# Varying a minibinder against a Bacillota AAA-type ATPase

The target was an ATPase AAA-type core domain-containing protein from Bacillota.

Target sequence: MQGLLHSPKIIILDEPTGGLDPLMQQTFFEILKEENQRGATVLFSSHILSEVQKLCHRVAIIKEGRIIRIDTMASLQENMYLKVELETKDQLPETFLNEAMSNPKIIDHNLSFMYKGDTNELIAKLAQLDVVRISMSEPDLEEIFMHYYEKE

Starting minibinder: SSFLFIFSNNDNGGYIIFFAMLLPKGGRFDEEEAKAFASGIAAYLDDDDDDVDVEAFINDDDDDDDDDDEFRRVNRRAFRAVAEFLRELARA

Predicted starting complex, target first:
């Protein structure tokens, strides 16, 4: 063995992309990847999830100094939840919500919630309302994070 | 292998801060790596760690941006929380 052991390089960056235009941001990330390939451990912070989401394969959610969940990115984004947003003509009855619906928000005639359950059961409940507009989509990672974070 | 840490701090207006950690090729996130990384974060916050080769943080201590003072305080608290988490993980 050559014995050429170097101390591990650790790169810690605090919001490093603030103030950079998109082209310079791309170049910056390429430099970080090159340093990582040369054996560096890189930690950087961001308040923009899309910058960091594609660089990471695993997720740890931290609340009050404790890990409350560890998943792979794929597992966390697994299609177990639907984000449902709808507008009704009538006021929504309180009995509409059930255990399969979490994080409900009701403002006037607009209702949103996260749904985990049988899709046909959801459709049947919605058919009892005069729905003006509806959107069903997969939640983004921040919405999934807030769901788990709030349940603690 | 790479980690995304998600940190939310409700005390300062509910900022959400994401941390991306990129490990070296072939590296695993184990006790030894967690200790080294926690020491690097401590050096960043305190400038007093001899164990790890840490490049100085290139930040915006340019400082002429008063609107970011609260954000910087939240961000530094987030770094400290990640360091404390890594030290706890290393003891497990």
């Amino acid at each position: 063995m050559q014995g050429l052991l170097h101390s591990p390089k650790i790169i810690i960056l605090d919001e490093p992309t603030g103030g950079l235009d998109p082209l310079m941001q791309q170049t910056f990330f390429e430099i970080l990847k090159e340093e990582n390939q040369r054996g560096a451990t890189v930690l950087f912070s961001s308040h923009i999830l899309s910058e960091v989401q594609k660089l990471c394969h695993r997720v740890a959610i931290i609340k009050e100094g404790r890990i409350i969940r560890i998943d792979t990115m794929a597992s966390l984004q697994e299609n177990m939840y639907l984000k449902v947003e709808l507008e009704t003509k009538d006021q929504l009855p309180e009995t509409f919500l059930n255990e399969a619906m979490s994080n409900p928000k009701i403002i006037d005639h607009n209702l949103s919630f996260m749904y985990k359950g049988d899709t046909n059961e959801l459709i049947a409940k919605l058919a009892q309302l005069d729905v003006v507009r509806i959107s069903m989509s997969e939640p983004d990672l921040e919405e999934i994070f807030m769901h788990y974070y709030e349940k603690e | 292998s790479s980690f995304l840490f998600i940190f939310s701090n409700n005390d300062n207006g509910g900022y959400i801060i994401f941390f991306a950690m990129l490990l070296p090729k072939g590296g695993r996130f184990d006790e030894e790596e967690a200790k080294a990384f926690a020491s690097g974060i401590a050096a960043y916050l305190d400038d007093d760690d001899d164990d790890v080769d840490v490049e100085a943080f290139i930040n915006d201590d340019d400082d002429d941006d008063d609107d970011d003072d609260e954000f910087r305080r939240v961000n530094r608290r987030a770094f400290r929380a990640v360091a404390e988490f890594l030290r706890e993980l290393a003891r497990a």

All structures and binding changes described here were computed, not measured.

## The second strand and the helices

The F18A/E55K variant was predicted to bind less strongly than the baseline, the best design so far and initially the starting one. Binder Phe18 had nestled against target His47, Ile48, Leu49 and Val52, while binder Glu55 formed a salt bridge with target Lys9. Alanine removes the ring and lysine reverses the charge, so either could have hurt. No reliable complex emerged.

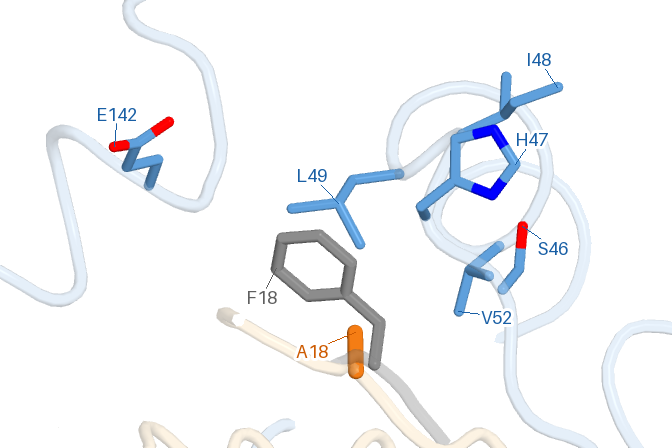
F18A near target His47, Ile48, Leu49 and Val52, with the old side chain gray, the new one orange and target residues blue. Each close-up shows one of several predicted models, with close polar atoms joined by dashes; the text goes by what most predictions agree on, which may be fewer bonds.

In the I41Q/Y44F/F57W variant, the predicted bond with the target was weaker, and the binder's placement uncertain. Its Ile41 had rested on target Ile12 and Leu43, and its Phe57 on Leu13. Binder Tyr44 had hydrogen-bonded to target Asp14, which phenylalanine's side chain cannot do.

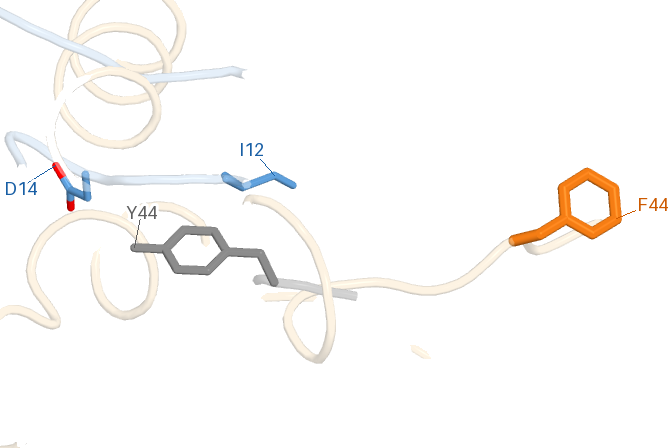
Y44F, overlaid on the baseline pose, with target Ile12 and Asp14.

## The N-terminus, strands and adjoining surfaces

S2M/F19Y/F79R was computed to be unfavorable and gave no dependable structure. Binder Ser2 had hydrogen-bonded to target Leu55, His57 and Arg58, mostly through their backbone. Binder Phe19 and Phe79 both covered target Leu43 and Ser45, a patch that may have suited more polar side chains poorly.

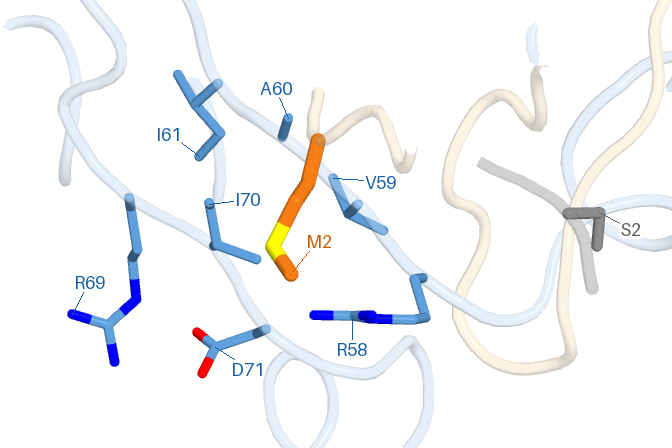
S2M, overlaid on the baseline pose, with target Arg58, Val59, Ala60 and Ile70.

The prediction for M21F/P24S/G40W was reduced affinity. Binder Pro24 had sat against target Gly39 and Thr41, whereas binder Met21 and Gly40 only grazed the target. Added bulk or a looser loop could have been responsible, but there was no trustworthy complex to check.

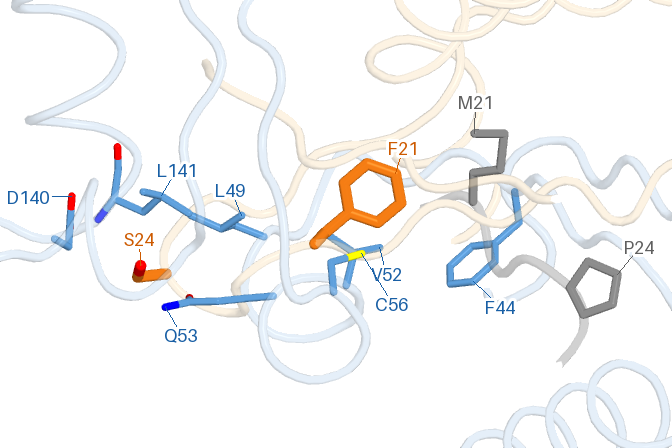
P24S and M21F, overlaid on the baseline pose, with target Phe44, Leu49 and Val52.

For the binder carrying S2L/N75M, modelled association was disfavored and the docking unresolved. Both replacements removed hydrogen-bonding side chains: Ser2 near target Leu55 and His57, and Asn75, a partner of target Asp14. Those sites may prefer polar company.

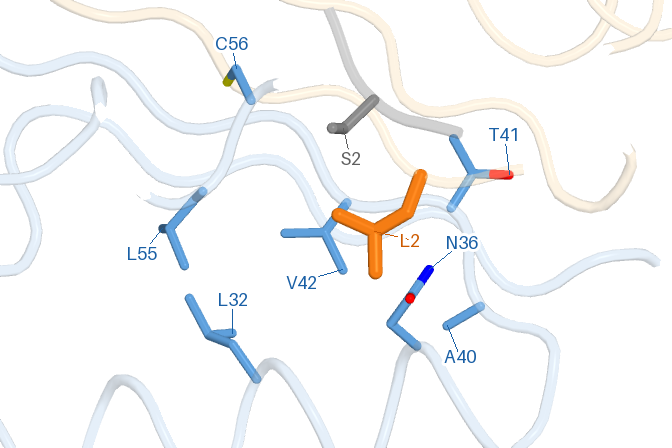
S2L, overlaid on the baseline pose, with target Val42, Leu55 and Cys56.

Predicted binding under L4I/Y44G was impaired, with no convincing placement. Binder Leu4 had fitted among target Val52, Cys56, Val59 and Met73, where isoleucine's earlier branching might fit differently. Glycine at 44 gave up the hydrogen bond to target Asp14 and could also have destabilized its helix.

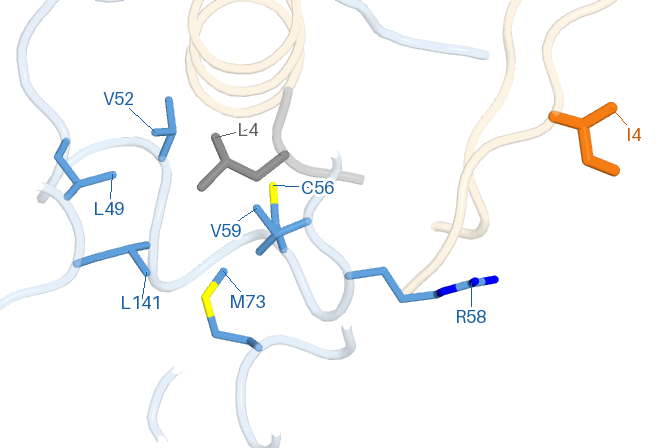
L4I, overlaid on the baseline pose, with target Val52, Cys56, Val59 and Met73.

The P24A/K25E/G40S variant was predicted to bind more weakly. It replaced the loop proline lying against target Gly39 and Thr41, along with residues that merely brushed target Asn36 and Ile12. With the complex uncertain, the cause stayed open.

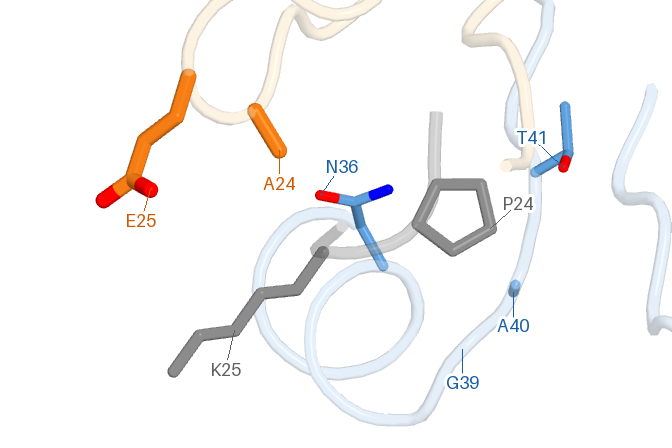
P24A and K25E, overlaid on the baseline pose, with target Asn36, Gly39 and Thr41.

In the I6L/D53G variant, the bond was predicted to be about as strong as in the baseline, which was retained. Binder Leu6 kept the backbone hydrogen bonds to target Ala60 and Ile62 and the contact with Phe145, but traded Val59 and Ile61 for Tyr149. One hydrophobic fit seemingly substituted for another, while binder position 53 remained peripheral.

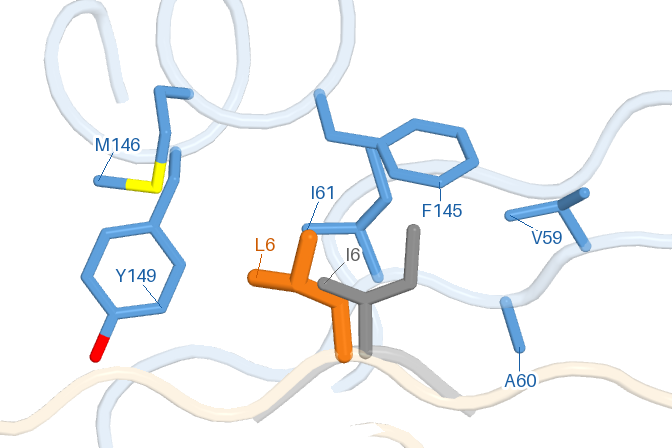
I6L with target Val59, Ile61, Phe145 and Tyr149.

M21N/F37I/F71Y came out as unfavorable in the model, without a credible binding arrangement. Binder Phe37 had covered target Ile10, Thr41 and Leu43, and binder Phe71 had touched Glu15 and His47. Asparagine at 21 would put a polar group near hydrophobic target Leu43, one of several possible costs.

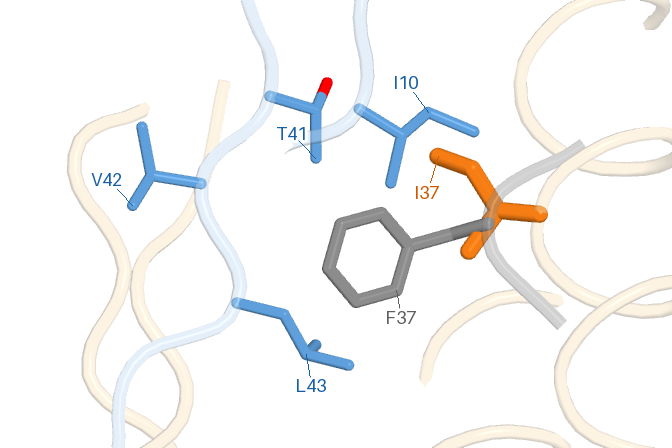
F37I with target Ile10, Thr41, Val42 and Leu43.

L4M/I6R was classed as affinity-reducing in the prediction, and its position on the target was unclear. Both replacements lay on the binder's first strand. Leu4 had occupied the pocket around target Val52 and Met73, and Ile6 had met Val59, Ile61 and Phe145, surroundings that would probably accommodate arginine's charge badly.

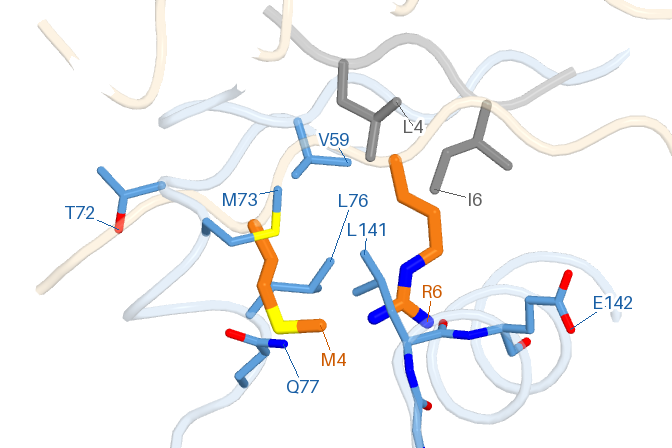
L4M and I6R, overlaid on the baseline pose, with target Val59, Met73 and Leu141.

## Around target Asp14, Leu43 and Arg58

For the binder carrying S2N/M21L/N75R, predicted association was favored, and this became the baseline. Binder Arg75 turned a hydrogen bond with target Asp14 into a salt bridge. Leu21 settled onto target Leu43, which methionine had only skimmed, and Asn2 preserved the hydrogen bond to target Leu55's backbone. Together these may have outweighed binder Ile41's lost contacts, though no replacement could be credited alone.

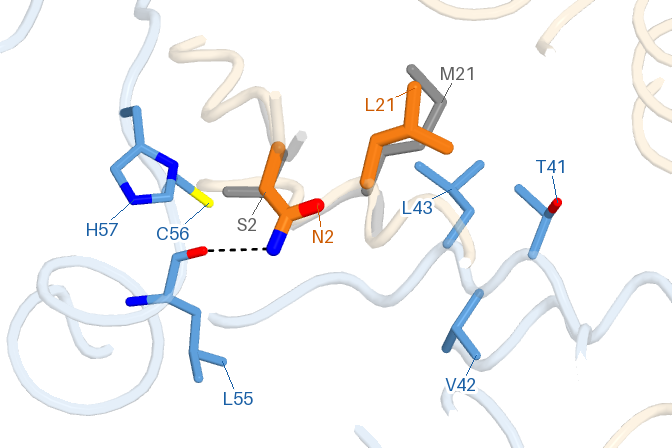
S2N and M21L with target Leu43, Leu55, Cys56 and His57.

Modelled binding under F3W/Y15L was improved, and both replacements were carried forward. Binder Phe3 had leaned on target Arg58, and the larger tryptophan ring also reached Val59, Ala60 and Ile70. That wider coverage was a plausible explanation, although loop position 15, without lasting target contact before or after, could have contributed indirectly.

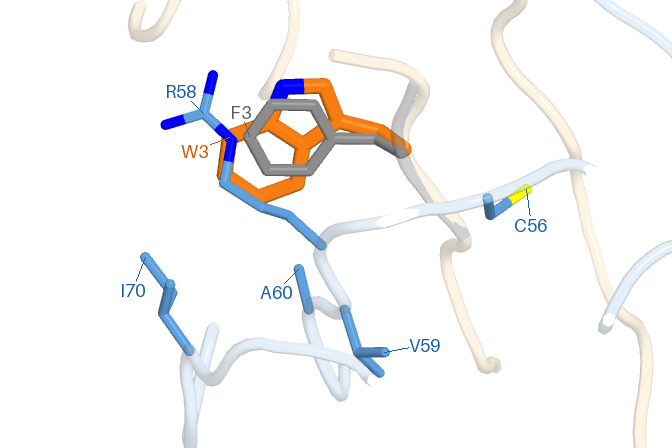
F3W with target Arg58, Val59, Ala60 and Ile70.

## Both strands and the flanking helices

The I16H/F19S/L22W variant was expected to bind far less strongly and yielded no reliable complex. All three replacements altered the binder's second strand: Ile16 had contacted target Glu142 and Met146, Phe19 had covered Leu43 and Ser45, and Leu22 had tucked against Val42, Phe44 and Leu55. Histidine and serine may have sacrificed hydrophobic contact, while tryptophan may have crowded its site.

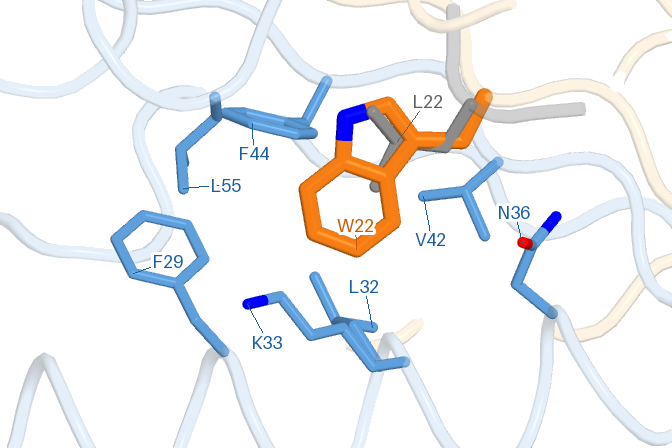
L22W with target Asn36, Val42, Phe44 and Leu55.

In the S8Q/F37V/V82E variant, the computed bond was about as strong, and the baseline stayed. Binder Gln8 still touched target Tyr149 but lost its backbone hydrogen bond. Val37 gave up phenylalanine's contacts, and Glu82 left target Leu43. The binder shifted, however, and new interactions, including its Phe5 with target Ile62 and its Ile6 backbone with Tyr149, may have compensated.

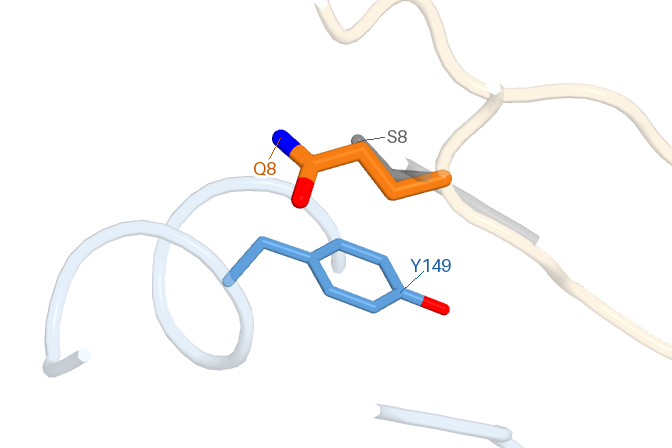
S8Q with target Tyr149.

N2E/I17S was predicted to be strongly unfavorable. Binder Glu2 kept backbone pairing with target His57 and Arg58 but lost the hydrogen bond to Leu55's backbone, perhaps because a carboxylate cannot donate one as asparagine can. Binder Trp3 also slipped off target Val59 and Ala60. Position 17 hardly met the target either way, but serine there might have weakened the binder's fold.

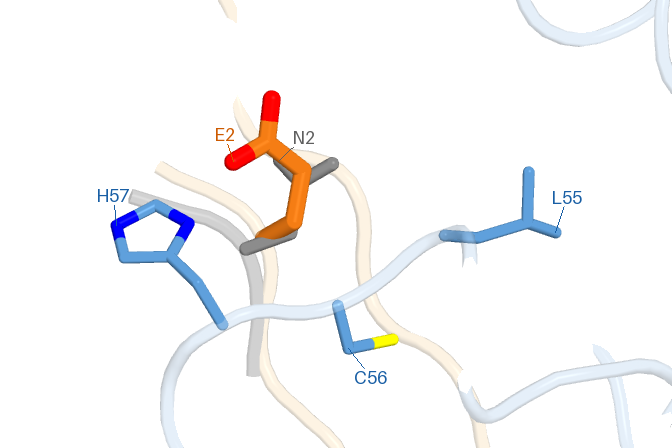
N2E with target Leu55, Cys56 and His57.

The model marked F7Y/F57Y as affinity-enhancing, making it the new baseline. Binder Tyr7 lay against target Ile62 just as phenylalanine had, and position 57 had no persistent contact in either design. Binder Phe85 gained target Ala60, while binder Ile16 lost Glu142 and Met146. These changes offered no clear explanation.

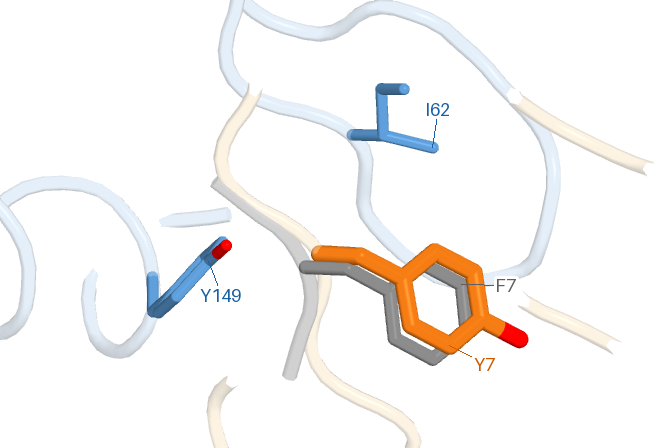
F7Y with target Ile62 and Tyr149.

For the binder carrying R28E/V82I, predicted association was heavily disfavored. Binder position 28 stayed clear of the target, while Ile82 touched target Ile62 instead of Leu43. Elsewhere, binder Glu33 lost its hydrogen bond to target Thr41 and binder Ile6 left Ile61, but binder Phe5 and Phe79 gained contacts. This mixed picture did not account for so large a drop.

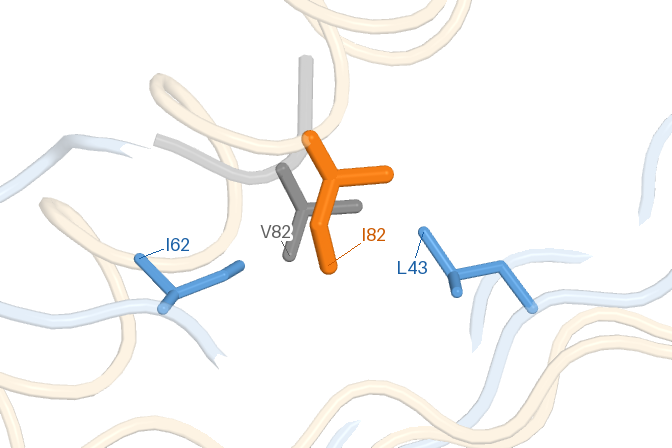
V82I with target Leu43 and Ile62.

## What this target wants from a binder

The best design carried S2N, F3W, F7Y, Y15L, M21L, F57Y and N75R. It had a confidently modelled interface and was predicted to bind far better than the start.

Final minibinder: SNWLFIYSNNDNGGLIIFFALLLPKGGRFDEEEAKAFASGIAAYLDDDDDDVDVEAYINDDDDDDDDDDEFRRVRRRAFRAVAEFLRELARA

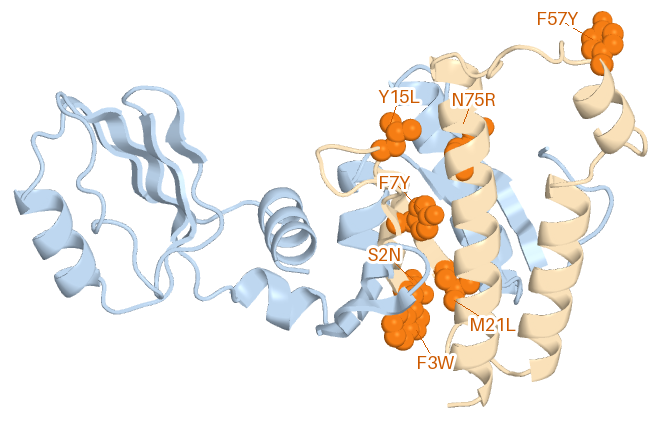
The final complex, with the target pale blue, the binder pale orange and side chains that differ from the start as orange spheres.

The predictions favored two binder strands pairing with the target's backbone, one along target Arg58 to Ile62 and the other along Val42 to Ser46. The first fared best in the model with tryptophan at 3, leucine at 4, isoleucine or leucine at 6 and tyrosine at 7. The second carried hydrophobic side chains: phenylalanine at 18 and 19, and leucine at 21 and 22.

Polar groups were favored at particular sites: a compact hydrogen-bond donor such as asparagine at binder position 2, and tyrosine at 44 and arginine at 75 facing target Asp14. Phe37 and Val82 helped cover target Leu43, though one variant fared about as well without them.

The predictions argued against charge at binder position 6, hydrophobic or acidic residues at 2, polar replacements along the second strand, and removing Pro24 or the partners of target Asp14. Every variant combined replacements, so these preferences remain inferences.